Scientist: The target is a Bradyrhizobium chemotaxis protein: MMSKFFVAGTFALASMPAVIAQQQYGNAIEARAMLERVVAGIEADPGETISQINKGDPKFSDRDLYPTCAGPDGKMVANPNPARLGIVQKDSKDASGKPYGEELARAQEGVVTEVSFLSPRPGADKTPVQKTAFVTKISGYICLVGYAP

The starting nanobody is: QVQLVESGGGLVQAGGSLRLSCAASERTESYWFLGWFRQAPGKEREFVAAINIGYKYIDYADSVKGRFTISRDNNKNTISLQMNSLKPEDTAVYYCAAADDGVFSRSVNAYKHWGQGTQVTVSS

A model of the two together, with the target as the first chain:
């Protein structure tokens, strides 16, 4: 009698969580596509694009995916977290002390590269996760979109 | 809301030492940075040192490297700043600060939580 109940409960619970967790987060393809939208936006109208990023416009906010940009002066101008605005992007280090800001600063106009670092997802849980970001430079702006593999 | 309380400030002769402490009112997460800033009269608040709670990353301002040591007290919500070889230019109000988003910065903008400050005066 216990074994029938045991098998049904265990089987149902084990099959569901992994699939849902995979769909909750953005992947590399989606992150790269978001960066391409940022590139197009900055080329057309930097001020509007920055405003949309900072307001969380759906073009630039998808689950845990969001862009961030530094302006030509090297200071962050676009990030959905207002506490990050005005910080010198080049000087950024992650929780482990990795100086990923220096890697971001090497971005070249029209060339997309990858930089990896620890960063929290958006929301209340600020536990850092390992991210890889696609990074490029557009009209002097350095922009990136990170995803957690 | 975390509260930060500094202690250990005072008057000391040049070449002397002081130890500052900062107690947090509640448990902090492993990815937080806790640190020290200082403000001399008529100057802007400047970075002194910070420590990551869980990852053991430490950073110092160039002006204090080799003289100041930041540490976390074991089994306490407390960090300390041991200040040795003090100089008159170290005279300032010292503030404890916390950044709670897992990204290190020397900028005041990154620190959401601040103490009331403790005065350090170094006489010549």
């Amino acid at each position: 009698m216990m074994s029938k109940f045991f098998v049904a409960g265990t089987f149902a619970l084990a099959s569901m969580p992994a699939v849902i967790a995979q769909q909750q987060y953005g992947n590399a393809i989606e992150a790269r596509a978001m960066l391409e939208r940022v590139v197009a936006g900055i080329e057309a109208d930097p001020g509007e694009t920055i405003s949309q990023i900072n307001k969380g416009d759906p073009k630039f906010s998808d689950r845990d995916l969001y862009p961030t940009c530094a302006g030509p002066d090297g200071k962050m101008v676009a990030n959905p977290n207002p506490a990050r605005l005005g910080i010198v992007q080049k000087d950024s280090k992650d929780a482990s002390g990795k100086p990923y800001g220096e890697e971001l600063a090497r971005a070249q106009e029209g060339v997309v590269t990858e930089v990896s670092f620890l960063s929290p997802r958006p929301g209340a849980d600020k536990t850092p996760v390992q991210k890889t970001a696609f990074v490029t430079k557009i009209s002097g702006y350095i922009c990136l979109v990170g995803y957690a593999p | 809301q975390v509260q930060l309380v500094e202690s250990g400030g005072g008057l000391v002769q040049a070449g002397g030492s002081l130890r500052l402490s900062c107690a947090a009112s509640e448990r902090t997460e492993s990815y937080w940075f806790l640190g020290w800033f200082r403000q001399a009269p008529g100057k802007e608040r400047e970075f002194v040192a910070a420590i990551n709670i869980g990852y053991k990353y430490i950073d110092y301002a160039d002006s204090v490297k080799g003289r100041f040591t930041i540490s976390r007290d074991n089994n306490k919500n407390t960090i300390s700043l041991q200040m040795n070889s003090l100089k008159p230019e170290d005279t300032a109000v010292y503030y404890c600060a916390a950044a709670d988003d897992g990204v290190f910065s020397r900028s005041v903008n990154a620190y959401k939580h601040w103490g009331q400050g403790t005065q350090v005066t170094v006489s010549s």

Where do they meet, numbering each chain sequentially?

Colleague: Mostly along the target's loops. In CDR1, binder Tyr31 lies against target Lys126, Thr127 and Pro128, and binder Phe33 against target Ala95. CDR2 covers target Lys93 and Ala95 through Gly97. CDR3 pairs its backbone with target Lys93 and Ala95 and reaches the target's helical Arg84. All structures and outcomes here are computed predictions, not laboratory measurements.

Scientist: In the first trial, do p.Tyr57Phe, p.Phe104Tyr and p.Ser105Asn together strengthen, weaken or preserve binding?

Colleague: They greatly strengthen it, by this prediction, and all carry forward. In CDR3, Ser105 only grazes target Ile87, whereas asparagine rests against it and hydrogen-bonds to the target's Ser92 and Val88 backbone. Binder residue 57 loses its hydrogen bond to target Lys93 and its contact with Gly97, while binder residue 104 keeps its contacts. The longer-reaching amide plausibly helps, but no substitution is isolated.

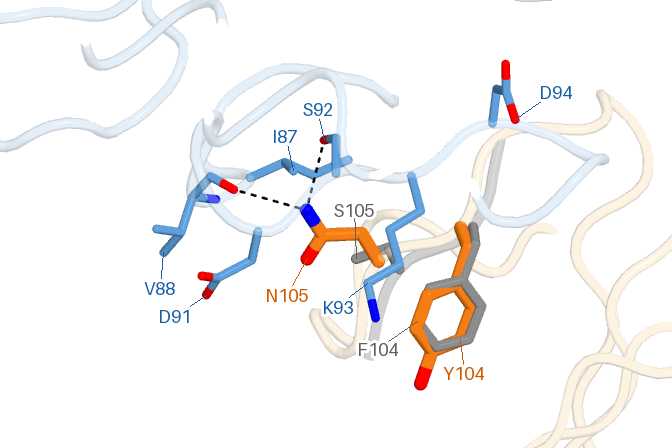
Substitutions p.Phe104Tyr and p.Ser105Asn near target Ile87, Val88, Ser92 and Lys93, with old side chains gray, new ones orange and target residues blue. Dashes in these pictures mark polar contacts in a single prediction; the discussion ignores those that don't recur across predictions.

Scientist: After p.Tyr104Arg, does the nanobody bind worse than the best design so far?

Colleague: Yes, it is predicted to bind far worse. Binder Tyr104 lies against target Lys93, their backbones hydrogen-bonded; with arginine, no reliable pose emerges. Replacing a ring with a positive charge beside lysine may be unfavorable.

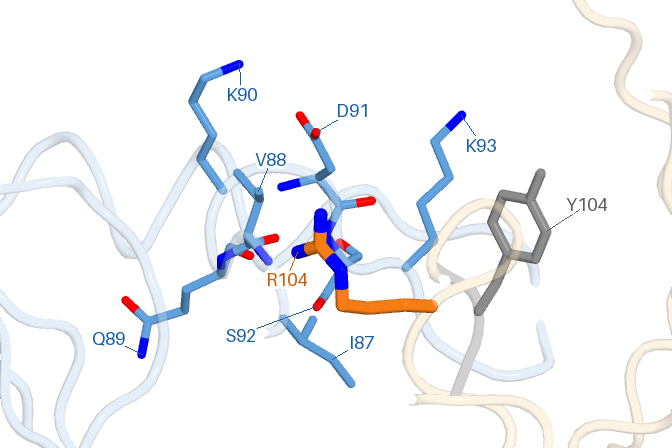
Substitution p.Tyr104Arg, overlaid on the earlier pose, near target Ile87 through Lys93.

Scientist: Is p.Ser30Asp with p.Tyr55Val expected to enhance or reduce affinity?

Colleague: It is expected to enhance it, and both are kept. Binder residue 30, in CDR1, has no stable contact either way, and the smaller Val55 in CDR2 gives up tyrosine's packing against target Ala95 and Ser96. The contacts don't explain this gain.

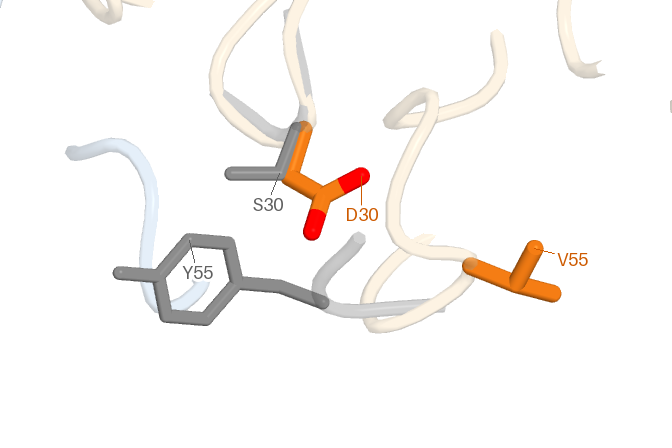
Substitutions p.Tyr55Val and p.Ser30Asp, with the old binder overlaid on the new pose and no target residue close enough to draw.

Scientist: Should the combination of p.Tyr31Phe, p.Gly102Phe and p.Val103Phe be avoided?

Colleague: Yes, predicted binding drops sharply. Binder Phe102 reaches target Ser119 and Pro120, and binder Phe103 adds target Tyr100 and Phe117. But the pose shifts, glycine's backbone bond to target Ala95 disappears, and binder residue 31 leaves the target's Lys126 loop. The added bulk may displace the nanobody, despite new contacts elsewhere.

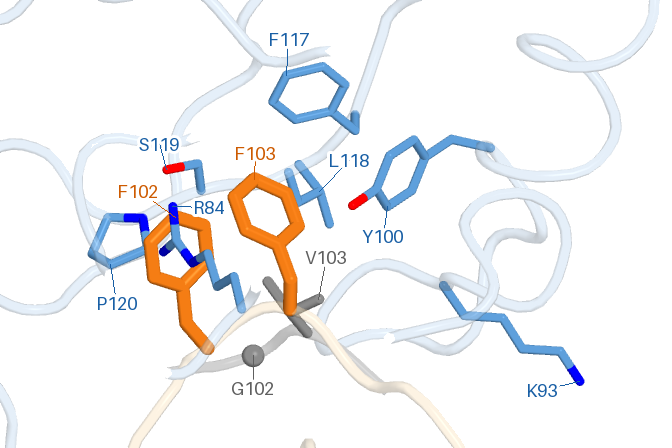
Substitutions p.Val103Phe and p.Gly102Phe near target Arg84, Tyr100, Phe117, Ser119 and Pro120.

Scientist: Would you rate p.Asn52Arg positive, negative or null for affinity?

Colleague: Negative, the prediction suggests. In CDR2, Asn52 hardly reaches target Ala95, while arginine packs against it and hydrogen-bonds to its backbone. Those gains don't explain the decline, though confining a long, charged side chain may carry a cost.

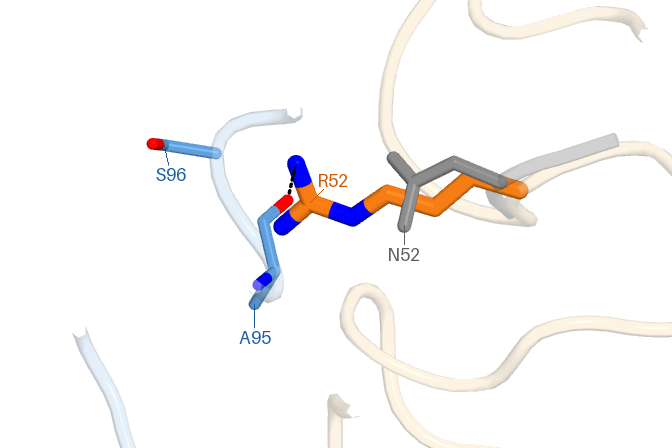
Substitution p.Asn52Arg near target Ala95 and Ser96.

Scientist: What is your best estimate for p.Phe33Val, p.Asp100Glu and p.Asp101His: stronger, weaker or unchanged binding?

Colleague: Much weaker, as computed. Binder Val33 loses the ring's contacts with target Asp94 and Ala95. In CDR3, Glu100 makes no lasting contact, and His101 trades aspartate's salt bridge with target Arg84 for packing against target Lys126. Lost packing and lost charge pairing could both contribute.

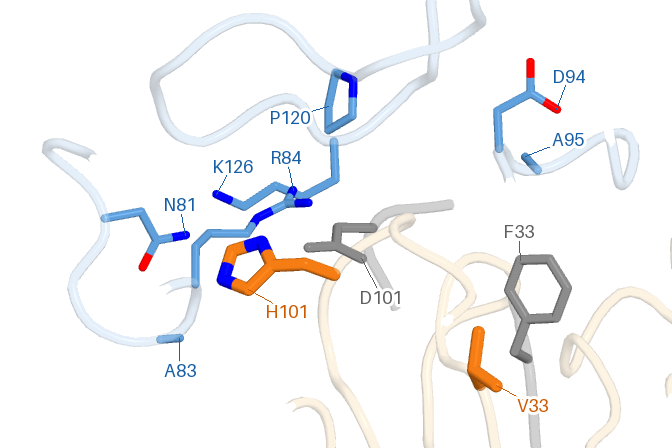
Substitutions p.Asp101His and p.Phe33Val near target Arg84, Asp94, Ala95 and Lys126.

Scientist: With p.Asn52Thr, p.Val103Asp and p.Asn109Thr, is binding worse than in the best design so far?

Colleague: Yes, modelled binding is far worse. Binder Asp103 exchanges valine's packing for hydrogen bonds with target Arg84, Tyr100 and Ser119. Further along CDR3, Thr109 loses asparagine's bond to the target's Leu85 backbone, and binder Thr52, Phe33 and Gly102 lose contacts with target Ala95. The new bonds may not repay stripping water from a carboxylate.

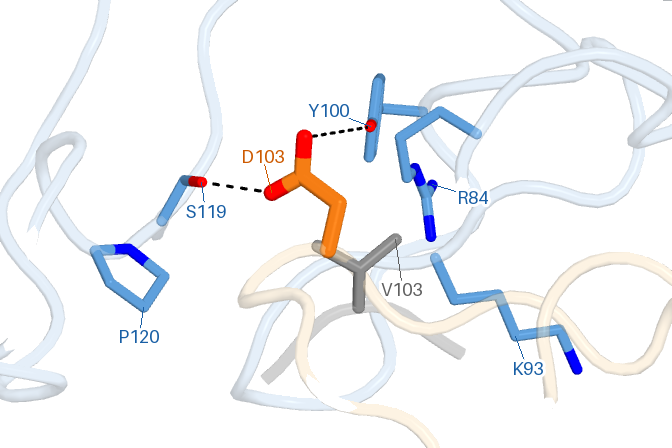
Substitution p.Val103Asp near target Arg84, Tyr100 and Ser119.

Scientist: Do you expect p.Tyr31Arg with p.Ser107Thr to raise or lower affinity?

Colleague: The pair is expected to lower it. Binder Arg31 hydrogen-bonds to the target's Lys126 backbone but loses tyrosine's contact with target Thr127. In CDR3, Thr107 preserves serine's contacts with target Ile87 and Val88. Perhaps a flat ring fits the Lys126 loop better than a flexible cation does.

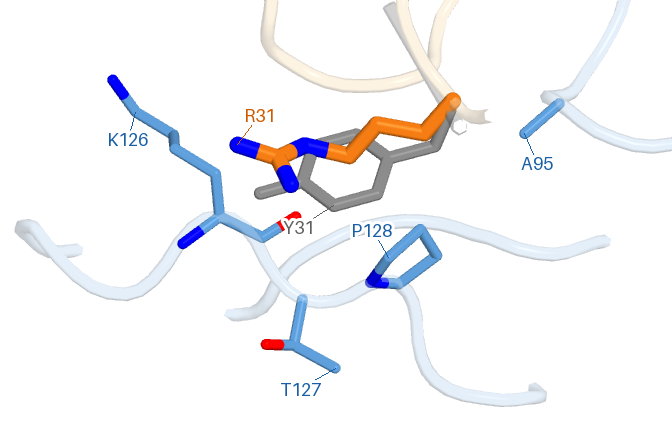
Substitution p.Tyr31Arg near target Lys126, Thr127 and Pro128.

Scientist: Should p.Gly102Tyr be avoided?

Colleague: Yes, computed binding falls steeply. Tyrosine hydrogen-bonds to target Arg84 and meets Ser119 and Pro120, but glycine's backbone bond to target Ala95 goes. Binder Tyr31 also loses target Thr127 and Pro128, and binder Phe33 loses target Ala95. This lone substitution suggests that a ring here disrupts neighboring contacts.

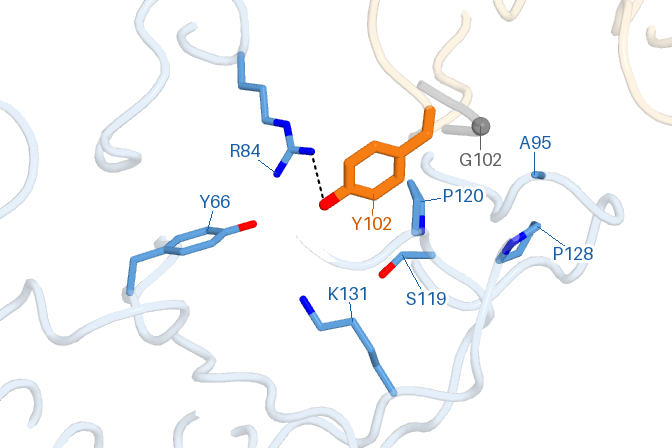
Substitution p.Gly102Tyr near target Arg84, Ala95, Ser119 and Pro120.

Scientist: How do p.Tyr31Leu and p.Phe57Leu rate together: positive, negative or null?

Colleague: Strongly negative for predicted affinity. Binder Leu31 loses the target's Lys126 loop, and binder Phe33 leaves target Ala95. Binder Leu57 retains target Lys93 and adds Gly97, and other contacts appear, but these apparently cannot replace the broad aromatic packing.

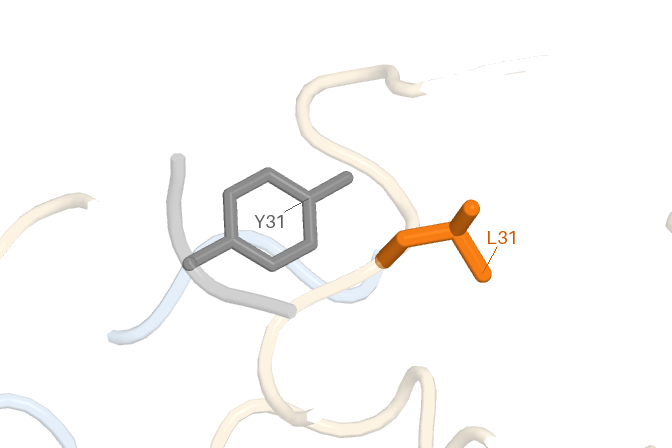
Substitution p.Tyr31Leu, with the old binder overlaid on the new pose and no target residue close enough to draw.

Scientist: Would p.Tyr104Arg, p.Asn105Ser and p.Ser107Ala strengthen, weaken or preserve binding?

Colleague: Weaken it greatly, by this prediction. The original residues hold target Ile87, Val88, Ser92 and Lys93, whereas the variant cannot be placed with confidence. Removing an amide and a hydroxyl may cost hydrogen bonds, but Arg104 alone already produces a large predicted loss.

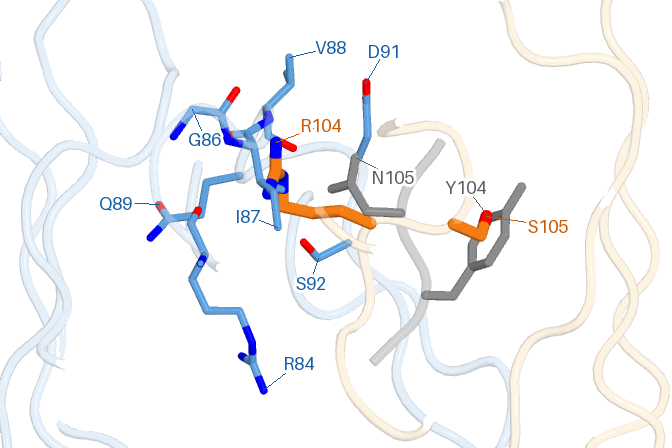
Substitutions p.Tyr104Arg and p.Asn105Ser, overlaid on the earlier pose, near target Ile87, Val88 and Ser92.

Scientist: Does p.Val103Leu make a worse binder than the best design so far?

Colleague: No, it is predicted to bind better, and it carries forward. Valine rests only against target Arg84; leucine also reaches target Tyr100, Ser119 and Pro120. Binder Phe57 gains target Gly97, and binder Asn109 gains target Ile87. A slightly longer nonpolar side chain seems to fill this space without disrupting its neighbors.

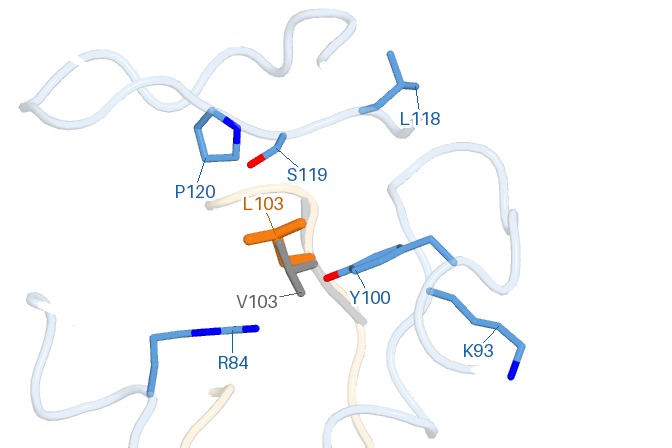
Substitution p.Val103Leu near target Arg84, Tyr100, Ser119 and Pro120.

Scientist: Are p.Asp100Gly, p.Tyr104Leu and p.Ser107Arg together affinity-enhancing or affinity-reducing?

Colleague: Expected to be strongly reducing. Beforehand, these binder residues respectively skim target Lys126, hold target Lys93 and touch target Ile87. Afterward there is no trustworthy pose, so added flexibility, the missing ring and arginine's bulk remain only possible causes.

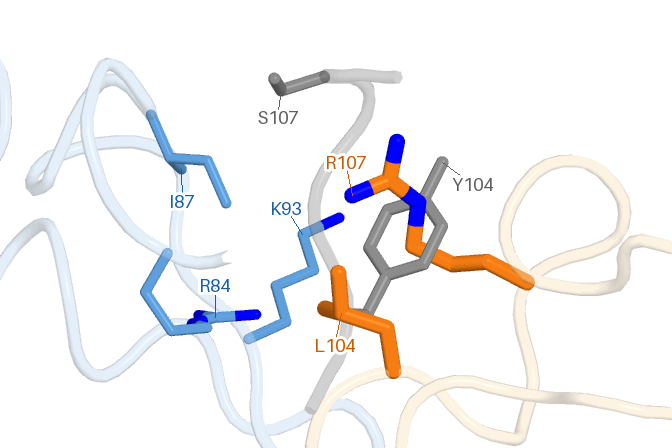
Substitutions p.Tyr104Leu and p.Ser107Arg near target Arg84, Ile87 and Lys93.

Scientist: Should we avoid combining p.Tyr31Phe, p.Phe33Asp and p.Ser107Asp?

Colleague: Yes, predicted binding drops. Binder Phe31 keeps the target's Lys126 loop, and binder Asp107 keeps target Ile87. However, binder Asp33 loses target Ala95, and binder Asn109 loses its bond to target Leu85. A carboxylate is probably a poor partner for alanine's methyl group.

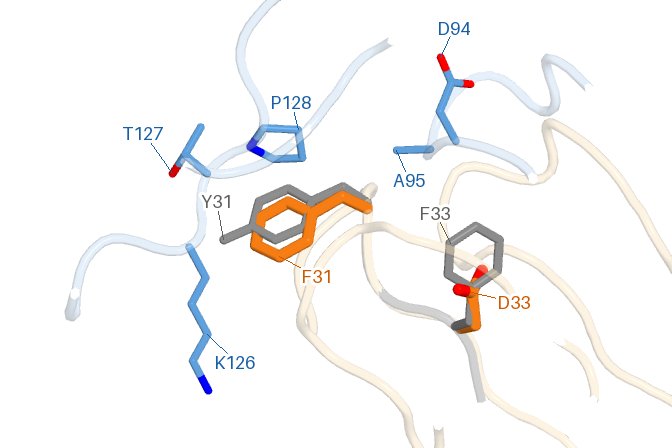
Substitutions p.Tyr31Phe and p.Phe33Asp near target Ala95, Lys126, Thr127 and Pro128.

Scientist: Do you estimate that p.Phe57His, p.Asn109Asp and p.Ala110Ile strengthen, weaken or preserve binding?

Colleague: They weaken it greatly, as modelled. Binder His57 keeps target Lys93 and Gly97, and binder Ile110, like alanine, only brushes the surface. Binder Asp109 loses the bond to the target's Leu85 backbone and the packing against target Ile87. Aspartate lacks asparagine's hydrogen-bond donor, which may contribute.

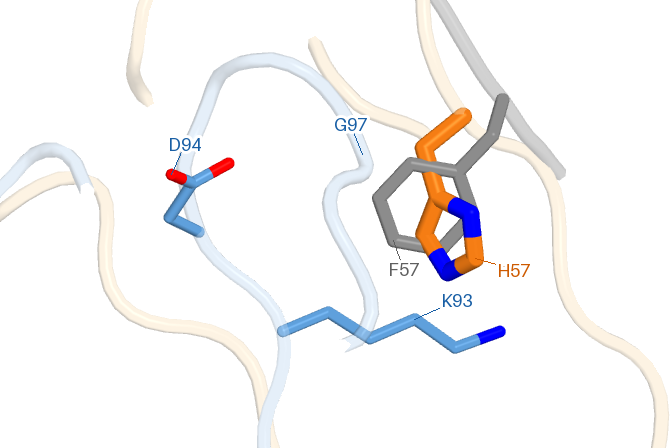
Substitution p.Phe57His near target Lys93, Asp94 and Gly97.

Scientist: Which design is best overall?

Colleague: The one carrying p.Ser30Asp, p.Tyr55Val, p.Tyr57Phe, p.Val103Leu, p.Phe104Tyr and p.Ser105Asn. It has a confidently modelled interface and is predicted to bind far better than the start: QVQLVESGGGLVQAGGSLRLSCAASERTEDYWFLGWFRQAPGKEREFVAAINIGVKFIDYADSVKGRFTISRDNNKNTISLQMNSLKPEDTAVYYCAAADDGLYNRSVNAYKHWGQGTQVTVSS

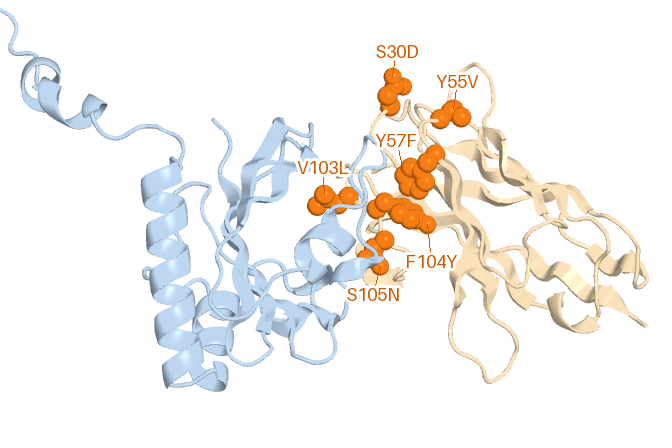
The whole final complex, with the target pale blue, the binder pale orange and side chains that differ from the start as orange spheres.

Scientist: So what does this target want from a binder?

Colleague: The predictions favor a CDR3 that hydrogen-bonds to the target's backbone: tiny Gly102 to target Ala95, aromatic Tyr104 to target Lys93, and the amides of Asn105 and Asn109 to target Val88 and Leu85. They favor medium-sized, nonpolar leucine at binder position 103, the only gain traced to a single substitution, with small Ser107 retained beside target Ile87. Around that core, they favor rings at binder positions 31, 33 and 57, against the target's Lys126 loop, Ala95 and Lys93 respectively.

The clearest things to avoid in the binder are arginine at 52 or 104 and a bulky ring at 102. Nonaromatic residues at 31 or 33 and replacements for Asn109 also look unfavorable, though that evidence comes from combined substitutions. In these predictions, new contacts tend not to help when they displace the existing backbone bonds and CDR1 packing.